Researcher: The target is a bacterial extradiol ring-cleavage dioxygenase class III enzyme subunit B domain-containing protein.

Target sequence: MPGPPLTPLSRVWQFGEALRKACDEEAEKIAIVGTGGISHWPATPDSGKINEAWDRSFLDQLMQQDKDKLLSYIDEEVYAQAGQGGFEIRTLIAAAAAAKGKGDLQFYTAELPIFAVGCTVARFDISV

Starting minibinder: QESKEELYEKARQIVRAFTKKDRKKIKKLLKKIEKAIKKGDKLKVVKYVFKLEKYGSKLYKEKFGDKLSIEDYIIIYNGHILIVGLN

Predicted starting complex, target first:
């Protein structure tokens, strides 16, 4: 697996918690937006590939706020199953940690491979 | 590994870097995405999600460039945590 060491998922979770604390101290109500695709293989011969089954499994765990499963992902397996783009689950995990409440998947499609990534929209319960 | 206080201070830096104008623009895009979802307009959902991602990446680069702190090292490969004020 090429590239520099990736931030551990436990630290990503801690950052999400810190982000929530910072947002709660603002006078305005703040929403945190995690962006990033789930599985995708940028700048390789596999560009355009999307692993929909993997994406949906991850999204189910994310919506359930299943911290133990979310922090159990192994970078080598993520790379194999979801590509280098799959490491972007870090932004989604940080957003879930900041939200604290369960998610509600609003939209997912893998039908537009010309964009080379599945498109996801979710909302999280932030009242907790 | 940074302390909880250091991590929190970096989070505050990120939250405060986004101006009210930045937040309002992001909120407008989010409303367009929600409207497109309610109408079942898949192409508009994807269009506005990509616009949001591109706008967020541009804002992040303008505000932090290559001078991200060690906490941004946590996020640097993800590059896409956007902070939006909503009522």
């Amino acid at each position: 697996m090429p590239g520099p060491p990736l931030t551990p998922l436990s630290r990503v979770w801690q950052f999400g918690e810190a982000l929530r604390k910072a947002c709660d101290e603002e006078a305005e109500k703040i929403a945190i937006v995690g962006t990033g695709g789930i599985s995708h293989w940028p700048a390789t011969p596999d560009s355009g590939k999307i692993n929909e089954a993997w994406d949906r499994s991850f999204l189910d765990q994310l919506m359930q706020q299943d911290k133990d499963k979310l922090l159990s992902y192994i970078d080598e397996e993520v790379y194999a199953q979801a590509g280098q783009g799959g490491f972007e689950i870090r932004t989604l995990i940080a957003a879930a940690a900041a939200a604290k409440g369960k998610g509600d998947l609003q939209f997912y499609t893998a039908e537009l491979p010309i964009f080379a990534v599945g498109c996801t929209v979710a909302r999280f319960d932030i009242s907790v | 590994q940074e302390s909880k206080e250091e991590l929190y201070e970096k989070a505050r830096q990120i939250v405060r870097a986004f101006t009210k104008k930045d937040r309002k623009k992001i909120k407008k895009l989010l409303k367009k995405i929600e409207k497109a979802i309610k109408k079942g307009d898949k192409l508009k959902v994807v269009k506005y999600v990509f616009k949001l991602e591109k706008y967020g990446s541009k804002l992040y680069k303008e505000k932090f460039g290559d001078k991200l702190s060690i906490e941004d090292y946590i996020i640097i490969y993800n590059g896409h945590i956007l902070i939006v004020g909503l009522n």

Modeller: All structures and binding outcomes here are computed, with no experiment behind them.

Researcher: Which better describes the D72E/Y73K/I74V variant: a stronger predicted binder than the starting design, or a weaker one?

Modeller: A stronger one in prediction, and it becomes the running best. In this binder loop, E72 reaches target F15 where D72 had no steady partner, V74 trades target V12 for L19 and I32, and position 73 stays peripheral. The pose shifts, bringing binder I70 against target F87, E88 and R90. The loop may sit better, but no single swap can take the credit.

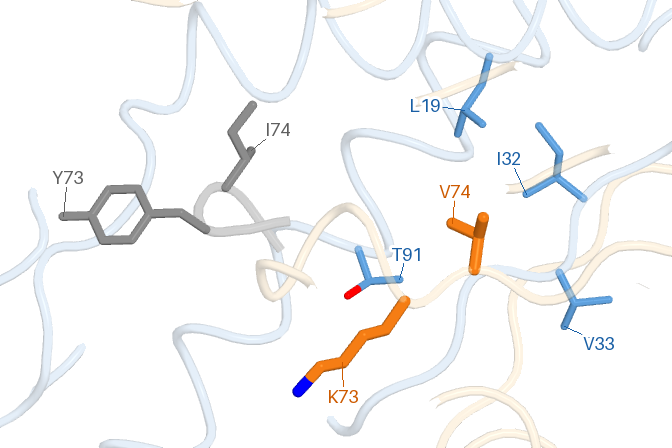
I74V and Y73K near target L19, I32, V33 and T91, with the old binder overlaid on the new pose, old side chains gray, new ones orange and target residues blue. Throughout, dashed lines are the polar contacts of just the one model drawn; the discussion ignores those that don't recur across predictions.

Researcher: Is my colleague right that V15T/E34D/I83E should bind more poorly than the running best?

Modeller: Yes, the prediction agrees. The helical swaps keep their partners: T15 touches target E26, and D34 pairs with target R123. In the binder's second strand, E83 gains a salt bridge to R123 but abandons target L92, A122 and F124. Losing that hydrophobic contact may be the cost, though the swaps aren't separated.

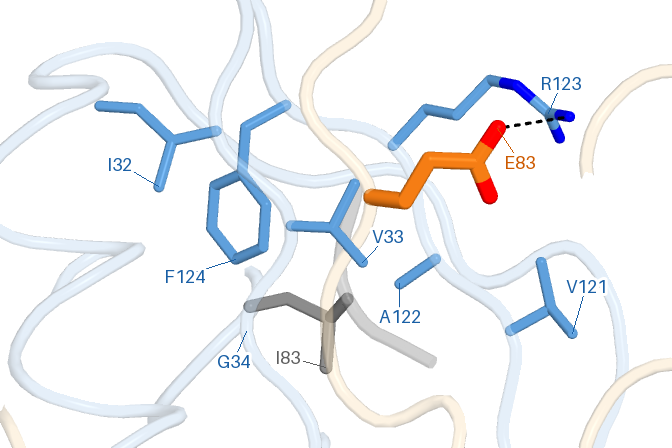
I83E with target I32, G34, A122, R123 and F124.

Researcher: Sort I83Y into one of three bins: stronger binder, weaker binder, or no change.

Modeller: No change is predicted, so I83 stays. Tyrosine keeps the contact with target L92 and the backbone hydrogen bond to A122, while exchanging F124 for T120. Its ring seems an adequate substitute on this nonpolar patch.

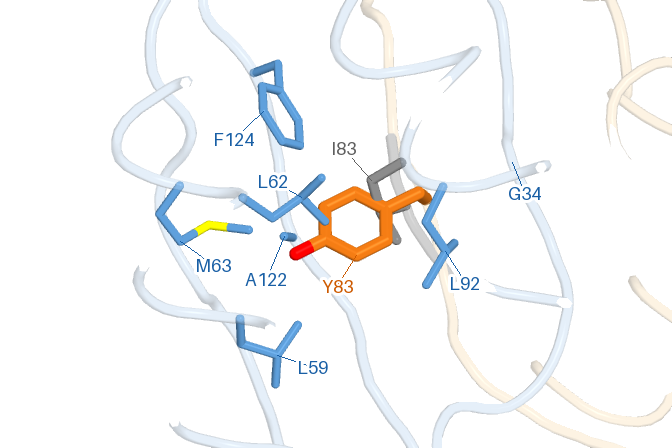
I83Y beside target L92, A122 and F124.

Researcher: Does S69F/E71D/V84L weaken the interaction?

Modeller: Yes, it weakens the modelled interaction. In the binder loop, F69 finds no steady partner. E71 hydrogen-bonded to target T7 and lay against V12, F15 and R90, whereas the shorter D71 only grazes T7. On the second strand, L84 moves its backbone bond from target G34 to A31 as the pose shifts. Either rearrangement could be responsible.

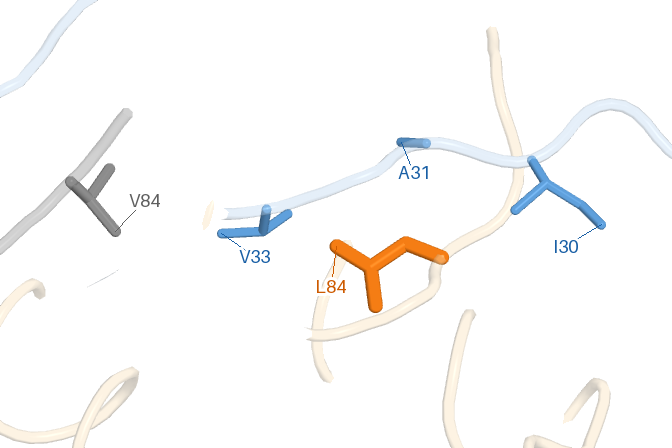
V84L near target I30, A31 and V33, with the old binder overlaid on the new pose.

Researcher: Is E2I/E53M/I70Y a stronger binder than the running best, or a weaker one?

Modeller: A weaker one, as computed. Near the binder's N-terminus, I2 loses a backbone hydrogen bond to target R11, and in the third helix M53 loses the bond to target G36. Y70 leaves target F87, E88 and R90 to bond with the backbone of P5. Neighbouring binder E71 loses its bond to target T7, so a displaced loop may contribute.

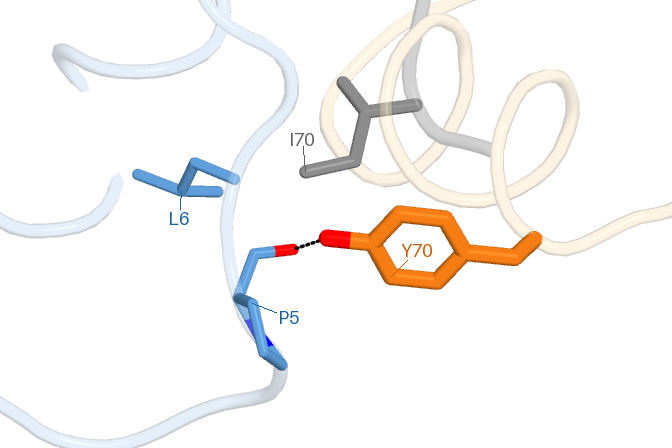
I70Y near target P5 and L6, with the old binder overlaid on the new pose.

Researcher: My colleague thinks I37S binds more poorly. What is your opinion?

Modeller: Predicted binding is comparable, and I37 stays. This second-helix isoleucine touches target F107 and V121, while serine keeps only F107. The extra hydrophobic bulk apparently matters little here.

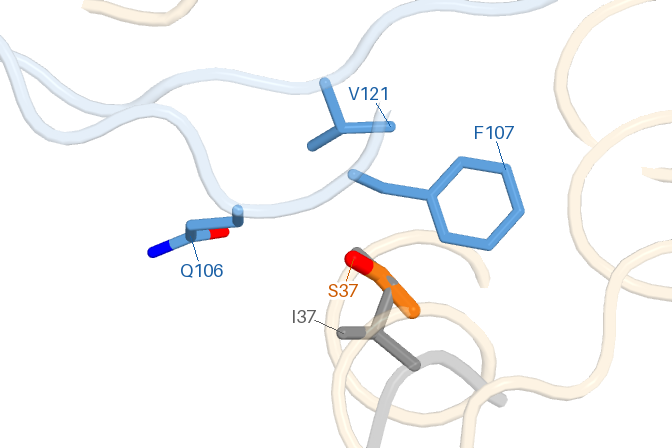
I37S with target Q106, F107 and V121.

Researcher: Where does L82D belong: stronger, weaker, or no change?

Modeller: Stronger in the prediction, so D82 joins the running best. Leucine on the binder's second strand simply rested against target R123. Aspartate forms a salt bridge with it, touches V33, and preserves the backbone bonds to I32 and G34. The likely benefit is a complementary charge that leaves the strand pairing intact.

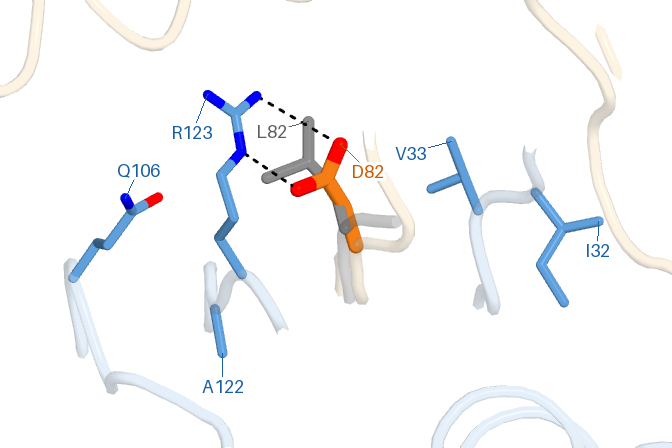
L82D with target I32, V33 and R123.

Researcher: Does K20R weaken the interaction?

Modeller: No, the computed interaction is essentially unaffected, and K20 stays. Both side chains form a salt bridge from the second helix to target E28, so either positive group seems to serve.

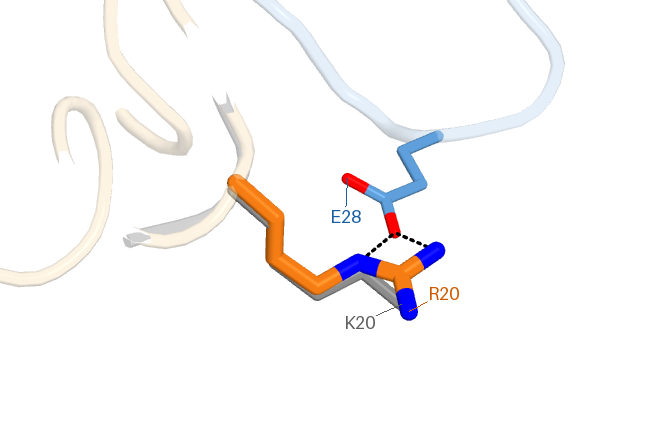
K20R beside target E28.

Researcher: Which describes V15E better, a stronger binder or a weaker one?

Modeller: A far weaker one, by prediction. Valine in the first helix lies against target E26. Glutamate puts a negative charge beside that acid and also touches the hydrophobic target L19. Repulsion and the cost of shielding a charge from water are plausible causes.

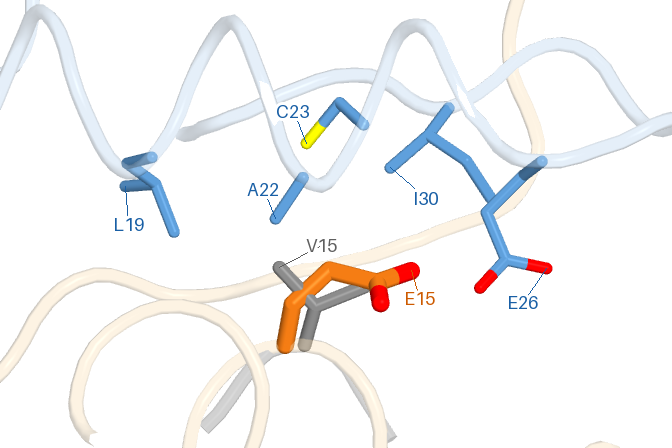
V15E among target L19, A22 and E26.

Researcher: Is it true, as my colleague suspects, that I75L binds more poorly?

Modeller: No, modelled binding is comparable, so I75 remains. On the binder's first strand, both isomers contact target V33 and T35 and keep the backbone bond to V33. The branching of the side chain appears unimportant.

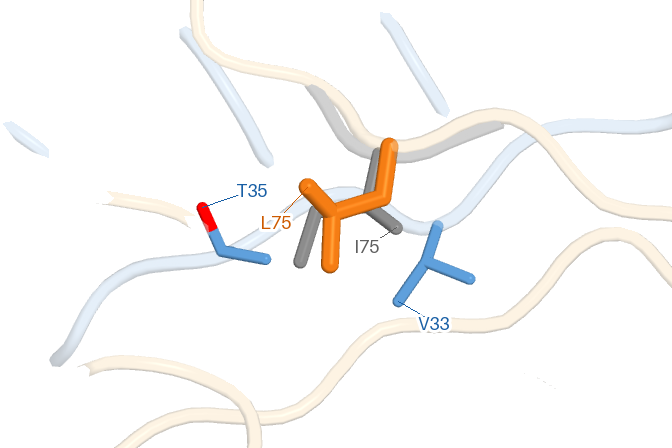
I75L against target V33 and T35.

Researcher: How would you sort S3D/L52F/Y77E: stronger, weaker, or no change?

Modeller: Much weaker in the model. D3, near the N-terminus, has no steady partner, while F52 in the third helix gains contact with target V33 and T35. On the first strand, E77 keeps the backbone bond to target A31 but lacks tyrosine's contact with V33, which binder I75 loses too. Both the missing ring and crowding by F52 are possible explanations.

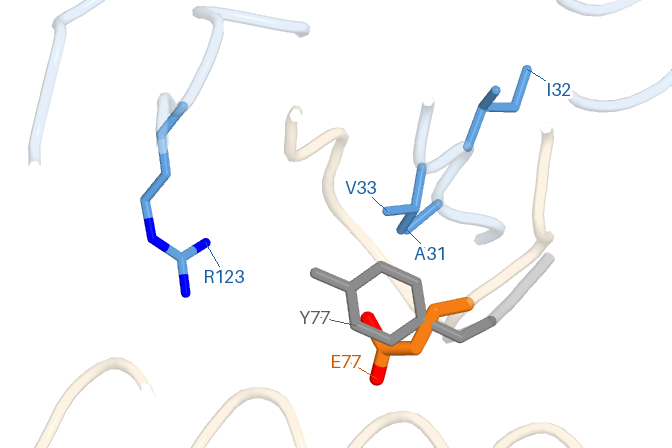
Y77E near target A31, V33 and R123.

Researcher: Does A11H/E34D/I83M weaken the interaction?

Modeller: Yes, the predicted interaction is far weaker. H11 brings bulk to the first helix where alanine met target A18 and L19, though it adds hydrogen bonds to the target backbone. The shorter D34 loses its salt bridge to target R123. M83 leaves target L92 and A122, backbone bond included. That disrupted strand may matter, but the blame can't be divided.

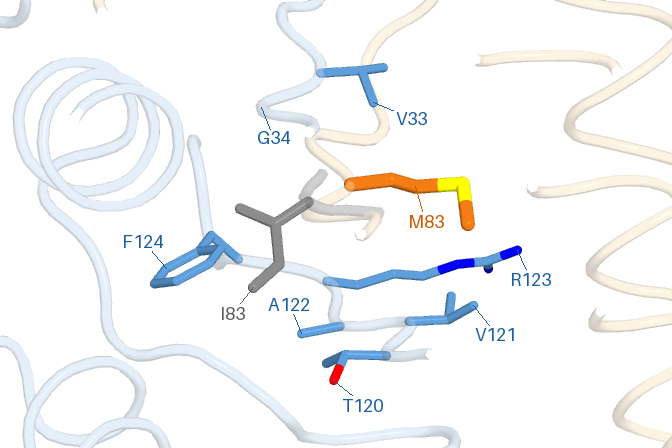
I83M near target V33, G34, A122 and R123.

Researcher: Is E53K/Y60D/I70T stronger or weaker than the running best?

Modeller: Neither; it is predicted to bind equivalently and isn't adopted. Third-helix positions 53 and 60 have little target contact before or after. In the loop, T70 gives up target F87 but retains E88 and R90 and forms a backbone bond to T91. A compact, neutral residue seems acceptable there, at least in this combination.

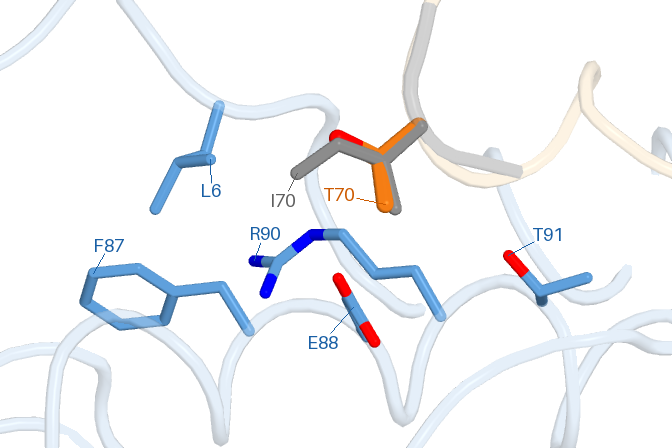
I70T with target F87, E88, R90 and T91.

Researcher: My colleague expects E71R to bind more poorly. Do you agree?

Modeller: Yes, it is predicted to bind far more poorly. Arginine loses the glutamate's hydrogen bond to target T7 and its contacts with V12, F15 and R90, merely brushing L6. Binder I70 loses its partners too. E71 probably anchors this loop, and a longer, positive side chain is a poor match near target R90.

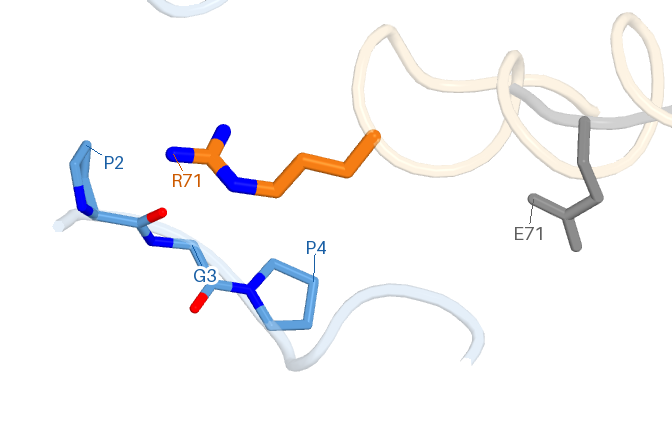
E71R near target P2, G3 and P4, with the old binder overlaid on the new pose.

Researcher: Which bin suits I83K: stronger, weaker, or no change?

Modeller: Weaker, as modelled. Lysine leaves target G34, L92 and A122 and ends up beside the like-charged R123, whose salt bridge to binder E34 disappears. Since tyrosine is tolerated, I infer that this position needs to stay seated against L92 and A122, which a charge discourages.

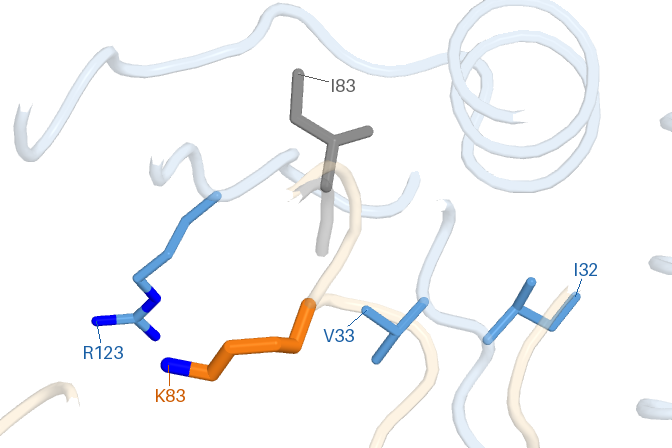
I83K near target I32, V33 and R123, with the old binder overlaid on the new pose.

Researcher: Does I70K weaken the interaction?

Modeller: Yes, the computed interaction weakens greatly. Of this loop position's target partners, F87, E88 and R90, lysine keeps only E88. The threonine variant also loses F87 without a penalty, so the trouble is more likely a long, positive side chain near R90 and the loss of that contact.

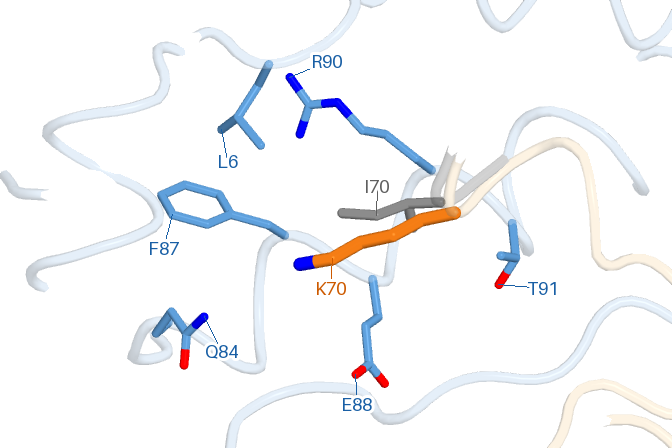
I70K near target F87, E88 and R90.

Researcher: Would you call G85T a stronger binder or a weaker one?

Modeller: Neither; predicted binding is equivalent, and G85 stays. On the second strand, threonine keeps the backbone bond to target T120 and adds hydrogen bonds to the backbone of T35, G36 and G37. However, binder K73 and V84 lose their bonds to target T35 and G36, respectively, so gains and losses may cancel.

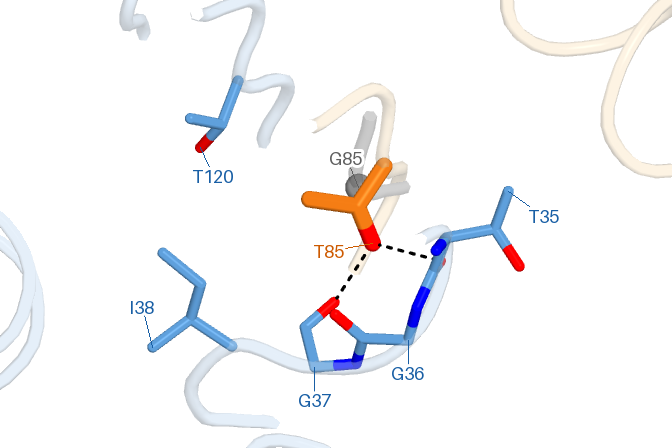
G85T with target T35, G36, G37 and T120.

Researcher: Is my colleague correct that E53L binds more poorly?

Modeller: No, computed binding is comparable, so E53 remains. The third-helix glutamate only skims target T35 and G36, while leucine settles against T35. With lysine also tolerated in an earlier combination, this position appears to contribute little.

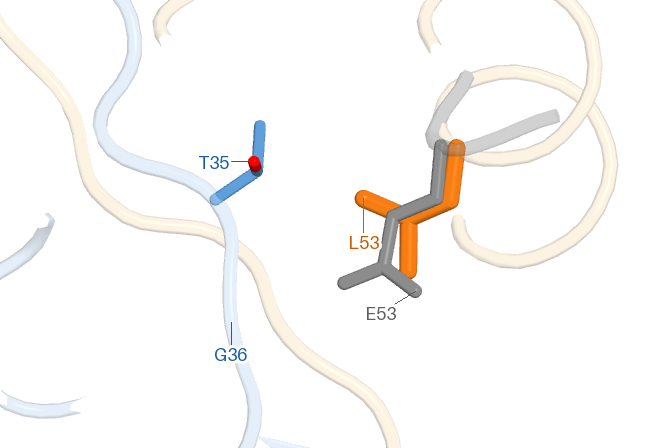
E53L beside target T35 and G36.

Researcher: Sort E72A: stronger, weaker, or no change?

Modeller: Far weaker in the prediction. Alanine loses the glutamate's contact with target F15 and only grazes T91. Binder I70 moves from target F87 to F15, and binder E34 loses its bridge to target R123. Glutamate's reach may help position the loop, which would also fit the shorter starting aspartate's lack of a steady partner.

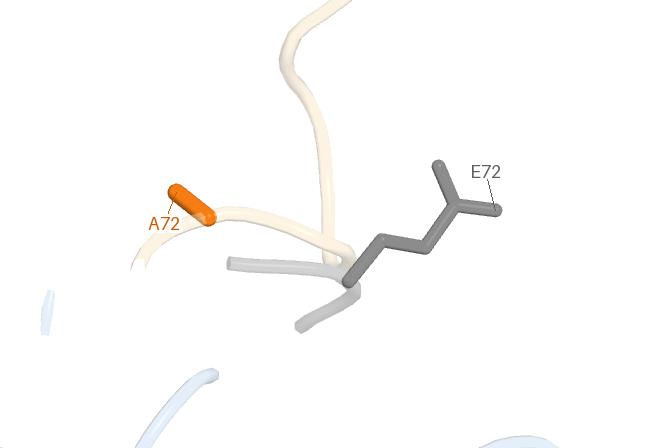
E72A, with the old binder overlaid on the new pose and no target residue close enough to draw.

Researcher: Which design comes out best overall?

Modeller: The one carrying D72E/Y73K/I74V from the first step, plus L82D. It is predicted to bind far better than the start, with a confidently modelled interface.

Final sequence: QESKEELYEKARQIVRAFTKKDRKKIKKLLKKIEKAIKKGDKLKVVKYVFKLEKYGSKLYKEKFGDKLSIEEKVIIYNGHIDIVGLN

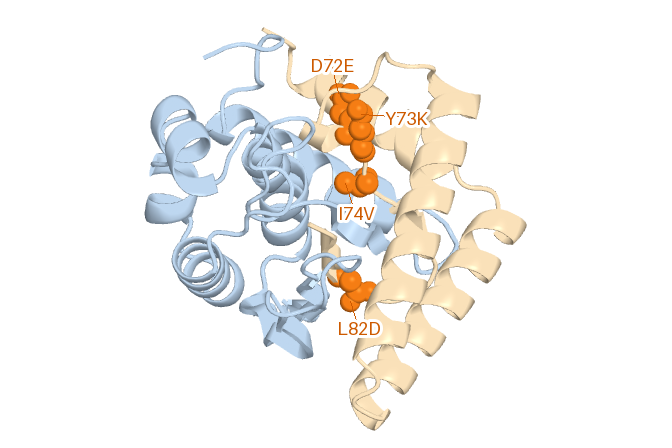
The final complex, with the target pale blue, the binder pale orange and side chains that differ from the start as orange spheres.

Researcher: What does this target want from a binder?

Modeller: The predictions favor a well-seated loop followed by strands that pair with the target's backbone. In the loop, they favor glutamate at binder 71, by target T7 and R90, glutamate at 72, against target F15, and a compact, neutral residue at 70.

Along the strands, they favor aspartate at binder 82, facing target R123, and isoleucine or tyrosine at 83, against target L92 and A122. Isoleucine or leucine serves at 75 against target V33. Binder I81 also lies among hydrophobic target residues, though no swap tests it.

In the helices, valine suits binder 15, and either lysine or arginine at 20 complements target E28. Positions 37 and 53 look forgiving.

The predictions argue against positive charge at binder 70, 71 or 83, negative charge at 15, and trimming 72 to alanine. Extra contacts, as with G85T, bring no predicted gain when neighbouring ones are lost.